# Side-chain changes in a nanobody against LRP5_6

Target, LRP5_6 from Mytilus (possibly a single domain of the protein): MEFDIDTGNVTVLLEQSENVYAMDYDYKNRFIYFPRYNTHDIVRFAYPSKNTTLQTVIQSLSGPTGIAVDPTNGHIYWTDYNTNRLSRCNLDGNNVNVLSSLNSPLVIRLDLTNRWIYIVERFLGILKSRFDVAKQQNIVNSTSAPVDSMDIDTNEHRLYWINGEGDITSSKDDGSDVKTIHSTNVTAYYYAIGVVGSYIYYGNAYNQLLMVSKTPGSAQTVLYNDTSRIYSIFVLNSPGMSITIFSMFDDNLRRKLKRFFTISY

Starting nanobody: QVQLVESGGGLVQAGGSLRLSCTASGRTGNPQGAAWFRQAPGKEREFLATVKWQGGSTYYMDSVKGRFTISRDKGKNTVYLQMDSLKPEDTAVYYCTAMQGLPEFTKYWGQGTQVTVSS

Folding the sequences together gives this model.
Amino acid sequence: MEFDIDTGNVTVLLEQSENVYAMDYDYKNRFIYFPRYNTHDIVRFAYPSKNTTLQTVIQSLSGPTGIAVDPTNGHIYWTDYNTNRLSRCNLDGNNVNVLSSLNSPLVIRLDLTNRWIYIVERFLGILKSRFDVAKQQNIVNSTSAPVDSMDIDTNEHRLYWINGEGDITSSKDDGSDVKTIHSTNVTAYYYAIGVVGSYIYYGNAYNQLLMVSKTPGSAQTVLYNDTSRIYSIFVLNSPGMSITIFSMFDDNLRRKLKRFFTISY
Amino acid sequence: QVQLVESGGGLVQAGGSLRLSCTASGRTGNPQGAAWFRQAPGKEREFLATVKWQGGSTYYMDSVKGRFTISRDKGKNTVYLQMDSLKPEDTAVYYCTAMQGLPEFTKYWGQGTQVTVSS
């Protein structure tokens, strides 16, 4: 679904039978990429487009969790939670390479300008490396609770992450200047986070899309009530910026539709 | 709701051993893994080790690697932490957490079990 911040309108882009935990956008070719953990593949669809036919990019994976796209060099990067791997291929799925071993990886984000990779390792924190995966370091230690999600604001050079206890924390992209931004004090199955401008967007245990200021101690605002949990938030980096939100299936059965949300700035 | 019960803590002399257990009760699904954490007085909780349910792969922090062994019993819905060569700095409350469904999981903490290592 696409959520317009100015109007509050929600547009359904694509329906899925399983949860979608990550996505990224190829702005050059105008494709949205996302992994399917339970289908064991990576797929894409054209966006913006009225016809959202899914294309299989790569299949026969194990547990793909995170995805990031480098349109400039024509690569996609993904994490596999089950095999503990970082991998890369071409945008069409050809030339698959295993780049490194990880520890329970969930999230991957790219700084395309400065050419850095950031990876959440669920129990350890945030790893920073070059695109050639020359071993870097764990720049954020977050061992007190599992980390669920992370996003980067490349204009600020800051990272934002959320753990399963609902603590939102920020640092510089070198791991310095750590700040606690917000605490929900609610344990959830999975938190998703996205950042744009002065605001942080996250899903909660009650199927809500929420917004909070990057200023510590600010009150949260409910933007939207979904019928399903929101498992990923992606913010499109364009004029009139959009927030893309993925909704969860119903906990009863896998027959529930999945939803993608995009929030325009 | 899943409830987690840690047990097996106690007082032990340095160089001794303890075996901790973590048993899940209540509404259960197919677990995907578990982890052990500890919290010493005045310190933040710290991650120690994790095990994946399928395949049984493990990971250990350097502070406990070679001394602690995490394991699971699929039939009993139980996770263990075997602690050998205990040191006074291992004195803490030990917590387990269960992971149910990936990448989504239940982040329930038990009440913890006290481990005290005397010099």
């Amino acid at each position: 679904m696409e959520f317009d911040i100015d109007t509050g309108n929600v547009t359904v882009l694509l329906e899925q039978s399983e949860n979608v935990y990550a996505m990224d956008y190829d702005y050059k070719n105008r494709f949205i990429y996302f992994p399917r953990y339970n289908t064991h593949d990576i797929v894409r669809f054209a966006y913006p487009s009225k016809n959202t036919t899914l294309q299989t990019v790569i299949q026969s994976l194990s547990g793909p969790t995170g995805i990031a796209v480098d349109p400039t060099n024509g690569h996609i990067y993904w994490t596999d939670y089950n095999t503990n791997r970082l991998s890369r291929c071409n945008l069409d799925g050809n030339n698959v390479n295993v780049l490194s071993s990880l520890n329970s990886p969930l999230v991957i984000r790219l700084d395309l300008t400065n050419r850095w990779i950031y990876i959440v390792e669920r129990f350890l924190g945030i790893l920073k490396s070059r695109f050639d995966v020359a071993k870097q370091q764990n720049i954020v230690n977050s061992t007190s609770a599992p980390v669920d999600s992370m996003d980067i604001d490349t204009n600020e050079h800051r990272l934002y992450w959320i753990n399963g206890e609902g603590d939102i924390t920020s640092s510089k992209d070198d791991g310095s200047d750590v700040k606690t931004i917000h605490s929900t004090n609610v344990t959830a199955y999975y938190y998703a986070i996205g950042v744009v401008g002065s605001y942080i967007y996250y899903g909660n245990a009650y199927n809500q899309l929420l917004m909070v200021s990057k200023t510590p101690g600010s009150a949260q605002t409910v933007l939207y009530n979904d019928t399903s949990r929101i498992y990923s938030i992606f913010v499109l980096n364009s004029p009139g910026m959009s927030i893309t939100i993925f909704s969860m299936f119903d906990d009863n059965l896998r027959r529930k539709l999945k939803r993608f949300f995009t929030i325009s700035y | 709701q899943v409830q987690l019960v840690e047990s097996g803590g106690g007082l032990v002399q340095a160089g001794g051993s303890l075996r901790l257990s973590c048993t899940a009760s209540g509404r259960t699904g197919n677990p995907q893994g578990a982890a052990w954490f500890r919290q010493a007085p005045g310190k933040e909780r710290e991650f120690l080790a994790t095990v994946k349910w399928q395949g049984g792969s493990t990971y250990y922090m350097d502070s406990v690697k070679g001394r602690f062994t995490i394991s699971r019993d699929k039939g009993k819905n139980t996770v263990y932490l075997q602690m050998d060569s205990l040191k006074p700095e291992d004195t803490a409350v030990y917590y387990c957490t269960a992971m149910q469904g990936l990448p989504e999981f239940t982040k329930y903490w038990g009440q913890g079990t006290q481990v005290t290592v005397s010099s």

The site combined strand residues of the target, including Asn84, Leu124, Asp148 and Tyr231, with loops bearing Tyr21, Tyr37, Tyr81, Arg122, Phe123 and Tyr189. The nanobody met it with its three CDRs and part of its framework. Numbering is sequential along each chain and follows no antibody scheme.

All structures were modelled, and the effects on binding were computed from those models rather than measured. Each mutant was compared with its parent, the best design up to that point.

## Thr50Ala

Thr50Ala sharply reduced predicted binding. In the parent, this CDR2 threonine lay against the target's Phe123. Alanine offers less surface to that ring, but the mutant could not be placed reliably on the target, so the cause remained uncertain.

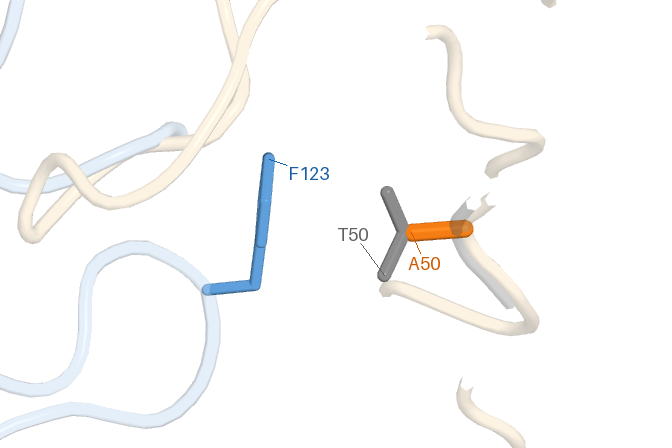
Thr50Ala overlaid on the parent's pose near target Phe123, with the old side chain gray, the new one orange and the target blue. Here and below, any dashes link polar atoms that lie close in one sampled model; the text counts only contacts that most of the models share.

## Tyr59His

Tyr59His ranked far worse than the starting design. The CDR2 tyrosine had rested on the target's Asn103 and Leu124. A smaller, more polar ring may cover the leucine poorly, although no dependable model of the complex emerged to support this.

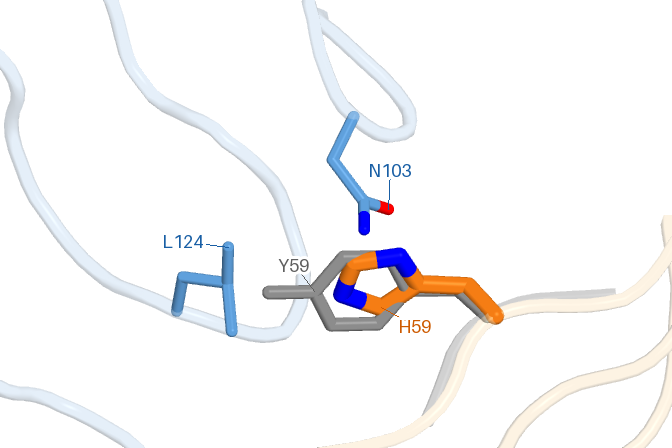
Tyr59His overlaid on the parent's pose, with target Asn103 and Leu124.

## Leu102Phe

Leu102Phe greatly improved predicted binding and became the parent. The CDR3 leucine had touched the target's Tyr37 and Tyr81. Phenylalanine kept both, reached Tyr21, Thr65 and Leu106, and made a backbone hydrogen bond to Tyr21. A broad, nonpolar ring probably filled this tyrosine-lined pocket more completely.

Elsewhere, binder Glu44 gained a hydrogen bond to target Ser144 and binder Pro103 met target Tyr231, while binder Met99 left target Phe123.

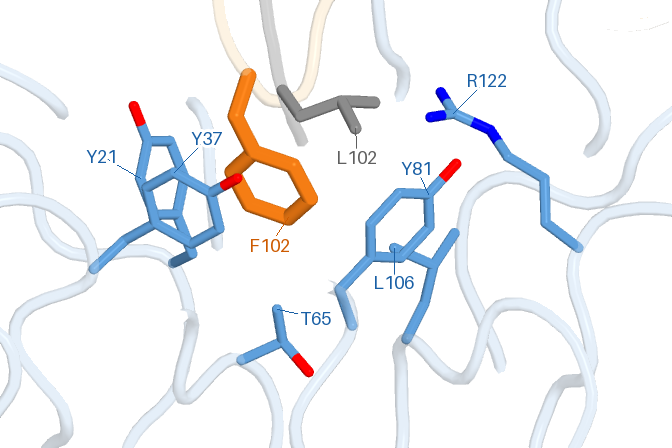
Leu102Phe among target Tyr21, Tyr37, Thr65, Tyr81, Leu106 and Arg122.

## Glu104Tyr

With Glu104Tyr, predicted binding was essentially unchanged, and the parent stayed. Like the CDR3 glutamate, tyrosine lay against the target's Tyr189 and Tyr231 and hydrogen-bonded to the latter. It gave up the salt bridge to target Arg229, suggesting that this charge pair was dispensable while the other contacts held.

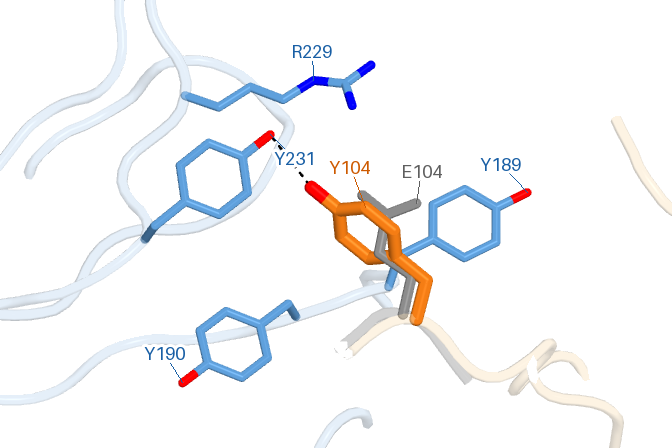
Glu104Tyr beside target Tyr189, Tyr190, Arg229 and Tyr231.

## Phe102His

Phe102His underperformed its parent in silico. Of the target residues surrounding the phenylalanine, histidine retained only Tyr37, and the backbone hydrogen bond to Tyr21 disappeared. Taken with the leucine result, this suggested that the pocket favored size and hydrophobicity together, and that aromaticity alone was insufficient.

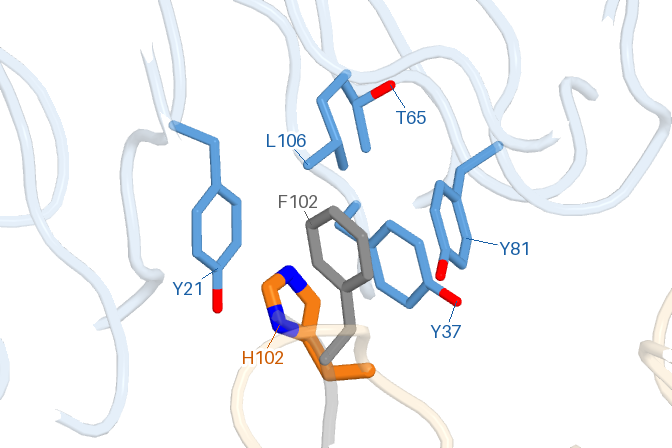
Phe102His with target Tyr21, Tyr37, Thr65, Tyr81 and Leu106.

## Pro103Glu

Predicted binding fell steeply with Pro103Glu. The CDR3 proline had nestled against the target's Tyr21, Tyr190 and Tyr231, with its backbone hydrogen-bonded to Arg122. Glutamate replaced these contacts with hydrogen bonds to target Tyr21 and Asn38, and the nanobody shifted position. A flexible, charged side chain was probably a poor substitute for a compact ring that both fitted among tyrosines and constrained the loop.

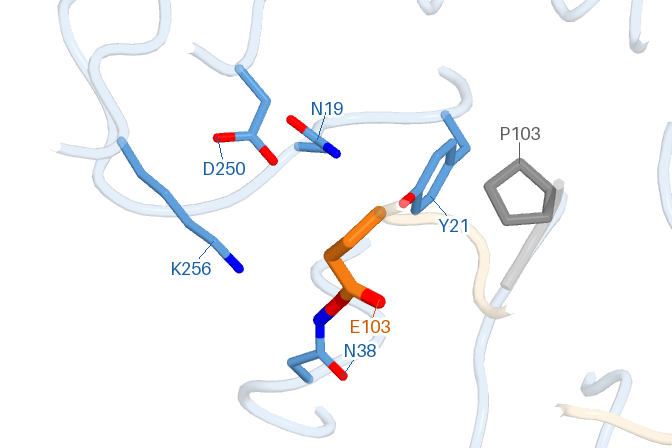
Pro103Glu with the parent overlaid on the new pose, near target Asn19, Tyr21, Asn38, Asp250 and Lys256.

## Gln54Phe

Gln54Phe ranked about level with the parent and was not kept. The CDR2 glutamine only grazed the target's Ser62 and Asn82, and phenylalanine found no lasting partner. At this edge of the interface, the added hydrophobic surface apparently had nothing to cover.

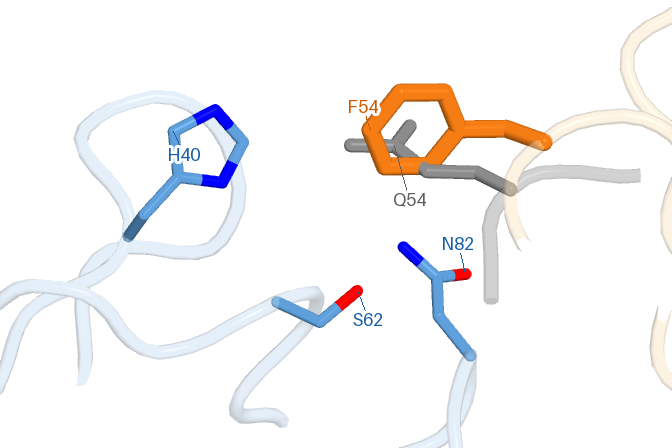
Gln54Phe near target His40, Ser62 and Asn82.

## Phe105Leu

Phe105Leu improved predicted binding and was carried forward with Phe102. This CDR3 position stayed against the target's Arg122 and Phe123, and leucine also reached Pro146, although binder Lys107 lost its hydrogen bond to the backbone of target Tyr189. The branched side chain may have fitted this space more comfortably than a flat ring.

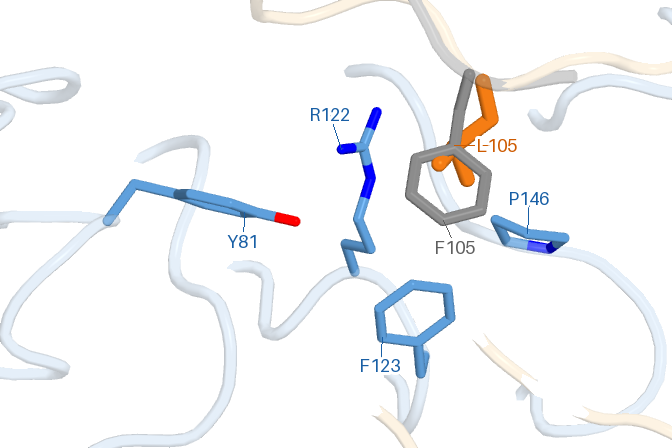
Phe105Leu with target Tyr81, Arg122, Phe123 and Pro146.

## Ser57Asn

Ser57Asn left predicted binding about the same, so serine stayed. In the parent, this CDR2 residue had only brushed the target's Asn82 and Asn84. Asparagine formed a hydrogen bond to the Asn82 backbone, but such a peripheral bond may do little more than replace one with water.

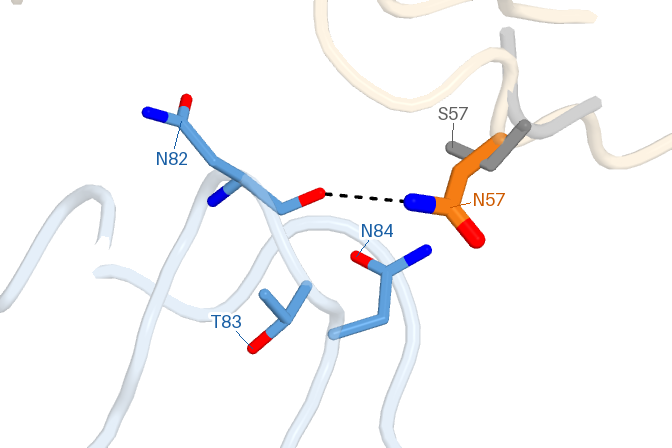
Ser57Asn beside target Asn82, Thr83 and Asn84.

## Gly33Glu

Gly33Glu outperformed the parent in silico and replaced it, joining Phe102 and Leu105. The CDR1 glycine had made no consistent contact. Glutamate lay along the target's Tyr81 and Phe123 and hydrogen-bonded to Tyr81 and Ser104. It seemed to use vacant space well, offering its methylene groups to the rings and its carboxylate to polar partners.

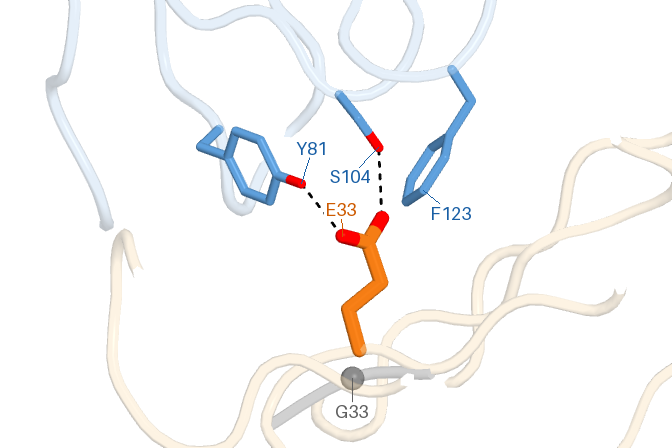
Gly33Glu with target Tyr81, Ser104 and Phe123.

## Pro103Tyr

Pro103Tyr ranked far below the new parent. Tyrosine touched the target's Asn19 and Tyr231 and made a backbone hydrogen bond to Arg229, but lost proline's contacts with Tyr21, Tyr190 and Arg122. Neighboring binder Phe102 also lost its backbone bond to target Tyr21. As with glutamate, removing the proline appeared to disturb how CDR3 was seated.

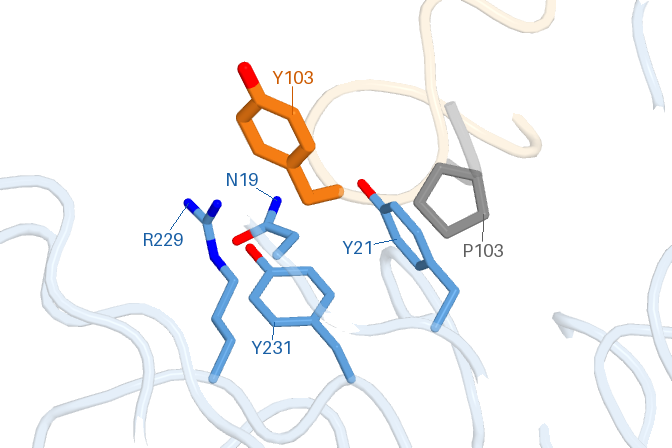
Pro103Tyr with the parent overlaid on the new pose, near target Asn19, Tyr21, Arg229 and Tyr231.

## Lys52Trp

Lys52Trp caused a large drop in predicted binding. The CDR2 lysine had stretched across the target's Tyr81 and Asn82 to hydrogen-bond with Asn84 and Ser104. Tryptophan touched the latter pair without bonding to them, and contacts rearranged at binder Pro103 and Glu104. This polar patch seemed to need the reach and hydrogen-bonding tip of lysine.

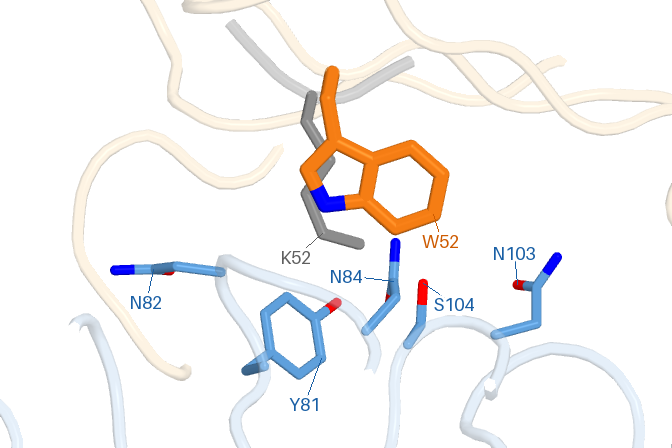
Lys52Trp among target Tyr81, Asn82, Asn84, Asn103 and Ser104.

## Lys107Gly

Predicted binding was little changed by Lys107Gly, which was not adopted. The CDR3 lysine had formed a salt bridge with the target's Asp148 and touched Pro146 and Gly164, but also sat near the positively charged Arg122. Glycine removed attraction and repulsion alike. Binder Tyr108 gained contact with target Gly164 and Thr187, and binder Trp109 with target Pro146, which may have compensated.

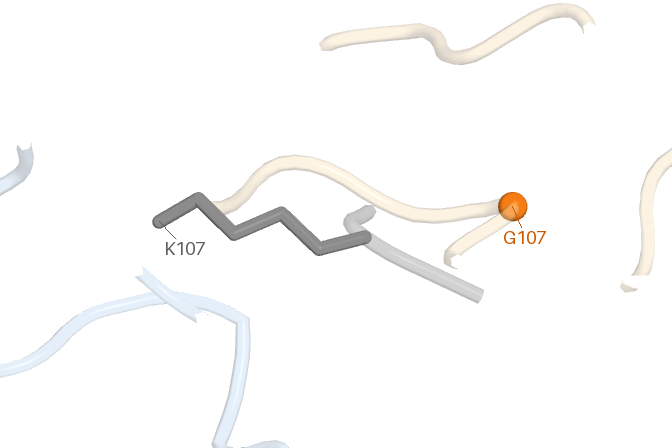
Lys107Gly with the parent overlaid on the new pose, and no target residue near enough to draw.

## Pro103Asn

Pro103Asn underperformed by a wide margin in silico. Asparagine retained only the contact with target Tyr231. Binder Glu104 came away from that tyrosine, and binder Phe102 lost its backbone bond to target Tyr21. Charged, aromatic and small polar replacements had all lost the proline's fit against target Tyr21 and Tyr190 and its bond to Arg122, pointing to a role for its shape and rigidity.

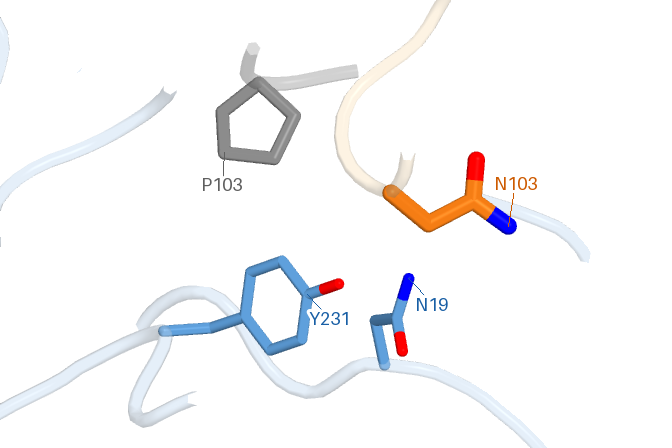
Pro103Asn with the parent overlaid on the new pose, near target Asn19 and Tyr231.

## Ala35Gln

Ala35Gln ranked alongside the parent without displacing it. Both residues at this CDR1 position touched the target's Phe123, but with glutamine present, binder Phe37 and Thr50 no longer did. The longer side chain seemed merely to trade contacts with its neighbors around the same ring.

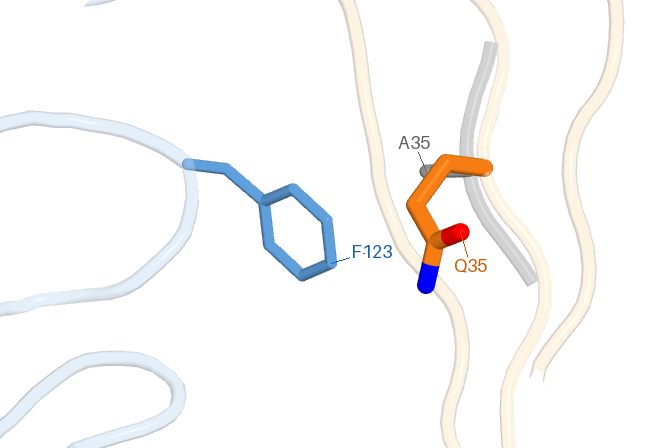
Ala35Gln against target Phe123.

## Lys52Thr

Predicted binding was greatly reduced by Lys52Thr. Threonine made no stable contact, leaving behind lysine's packing on the target's Tyr81 and Asn82 and its bonds to Asn84 and Ser104. It was probably too short to reach. The small and the bulky replacement had both lost those hydrogen bonds, supporting their importance.

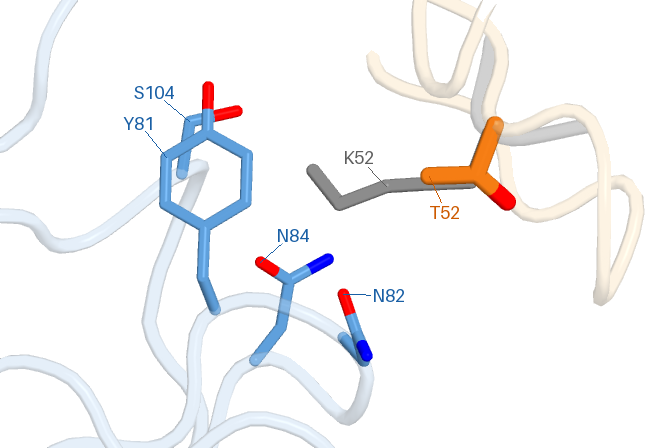
Lys52Thr with target Tyr81, Asn82, Asn84 and Ser104.

## Lys107Ser

Lys107Ser ranked worse than the parent. Serine exchanged the lysine's contacts for one with the target's Thr187, and binder Glu104 stopped packing against target Tyr231. Losing the salt bridge to target Asp148 could not alone explain the result, since glycine had lost it too. The difference may have been that the compensating contacts of binder Tyr108 and Trp109 did not appear.

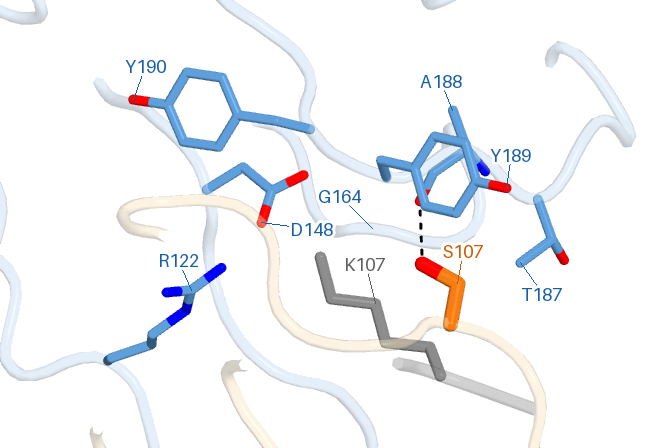
Lys107Ser near target Arg122, Asp148, Gly164, Thr187, Ala188, Tyr189 and Tyr190.

## Gly33Glu + Leu102Phe + Phe105Leu

The best design overall carried these three changes. It ranked far better than the start, and its interface was modelled with confidence.

Final nanobody: QVQLVESGGGLVQAGGSLRLSCTASGRTGNPQEAAWFRQAPGKEREFLATVKWQGGSTYYMDSVKGRFTISRDKGKNTVYLQMDSLKPEDTAVYYCTAMQGFPELTKYWGQGTQVTVSS

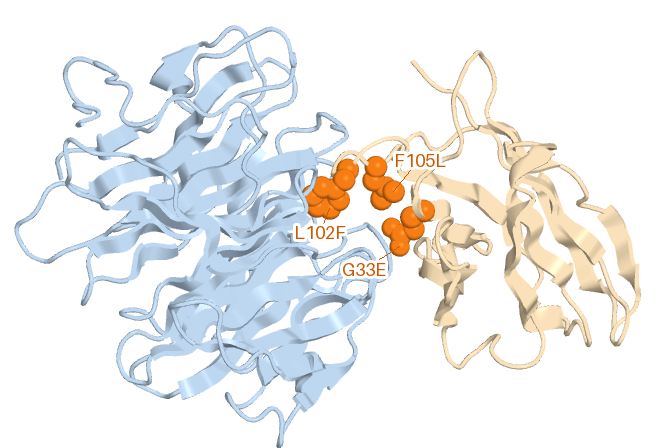
The final complex, with the target pale blue, the nanobody pale orange and the changed side chains as orange spheres.

## What the predictions favor

The predictions favored a close fit to the target's aromatic residues. In CDR3, this meant a large nonpolar ring at position 102 for the pocket lined by target Tyr21, Tyr37 and Tyr81, proline at 103, and leucine over phenylalanine at 105, beside target Arg122, Phe123 and Pro146. Near target Tyr81 and Ser104, long side chains with hydrogen-bonding tips were preferred, namely binder Glu33 and Lys52.

Binder Thr50 and Tyr59, beside target Phe123 and Leu124 respectively, were best retained, though the reasons were less clear. Framework Phe37 and Phe47 also covered target Phe123, and framework Arg45 paired with target Glu165, but none of these was varied.

Binder positions 35, 54, 57 and 104 tolerated the changes tried without predicted gain, and 107 accepted glycine but not serine. Extra peripheral bulk or hydrogen bonding offered little. The models argued most strongly against replacing the binder's Pro103 or Lys52, or shrinking Thr50 or Tyr59, and also disfavored a smaller, polar ring at 102.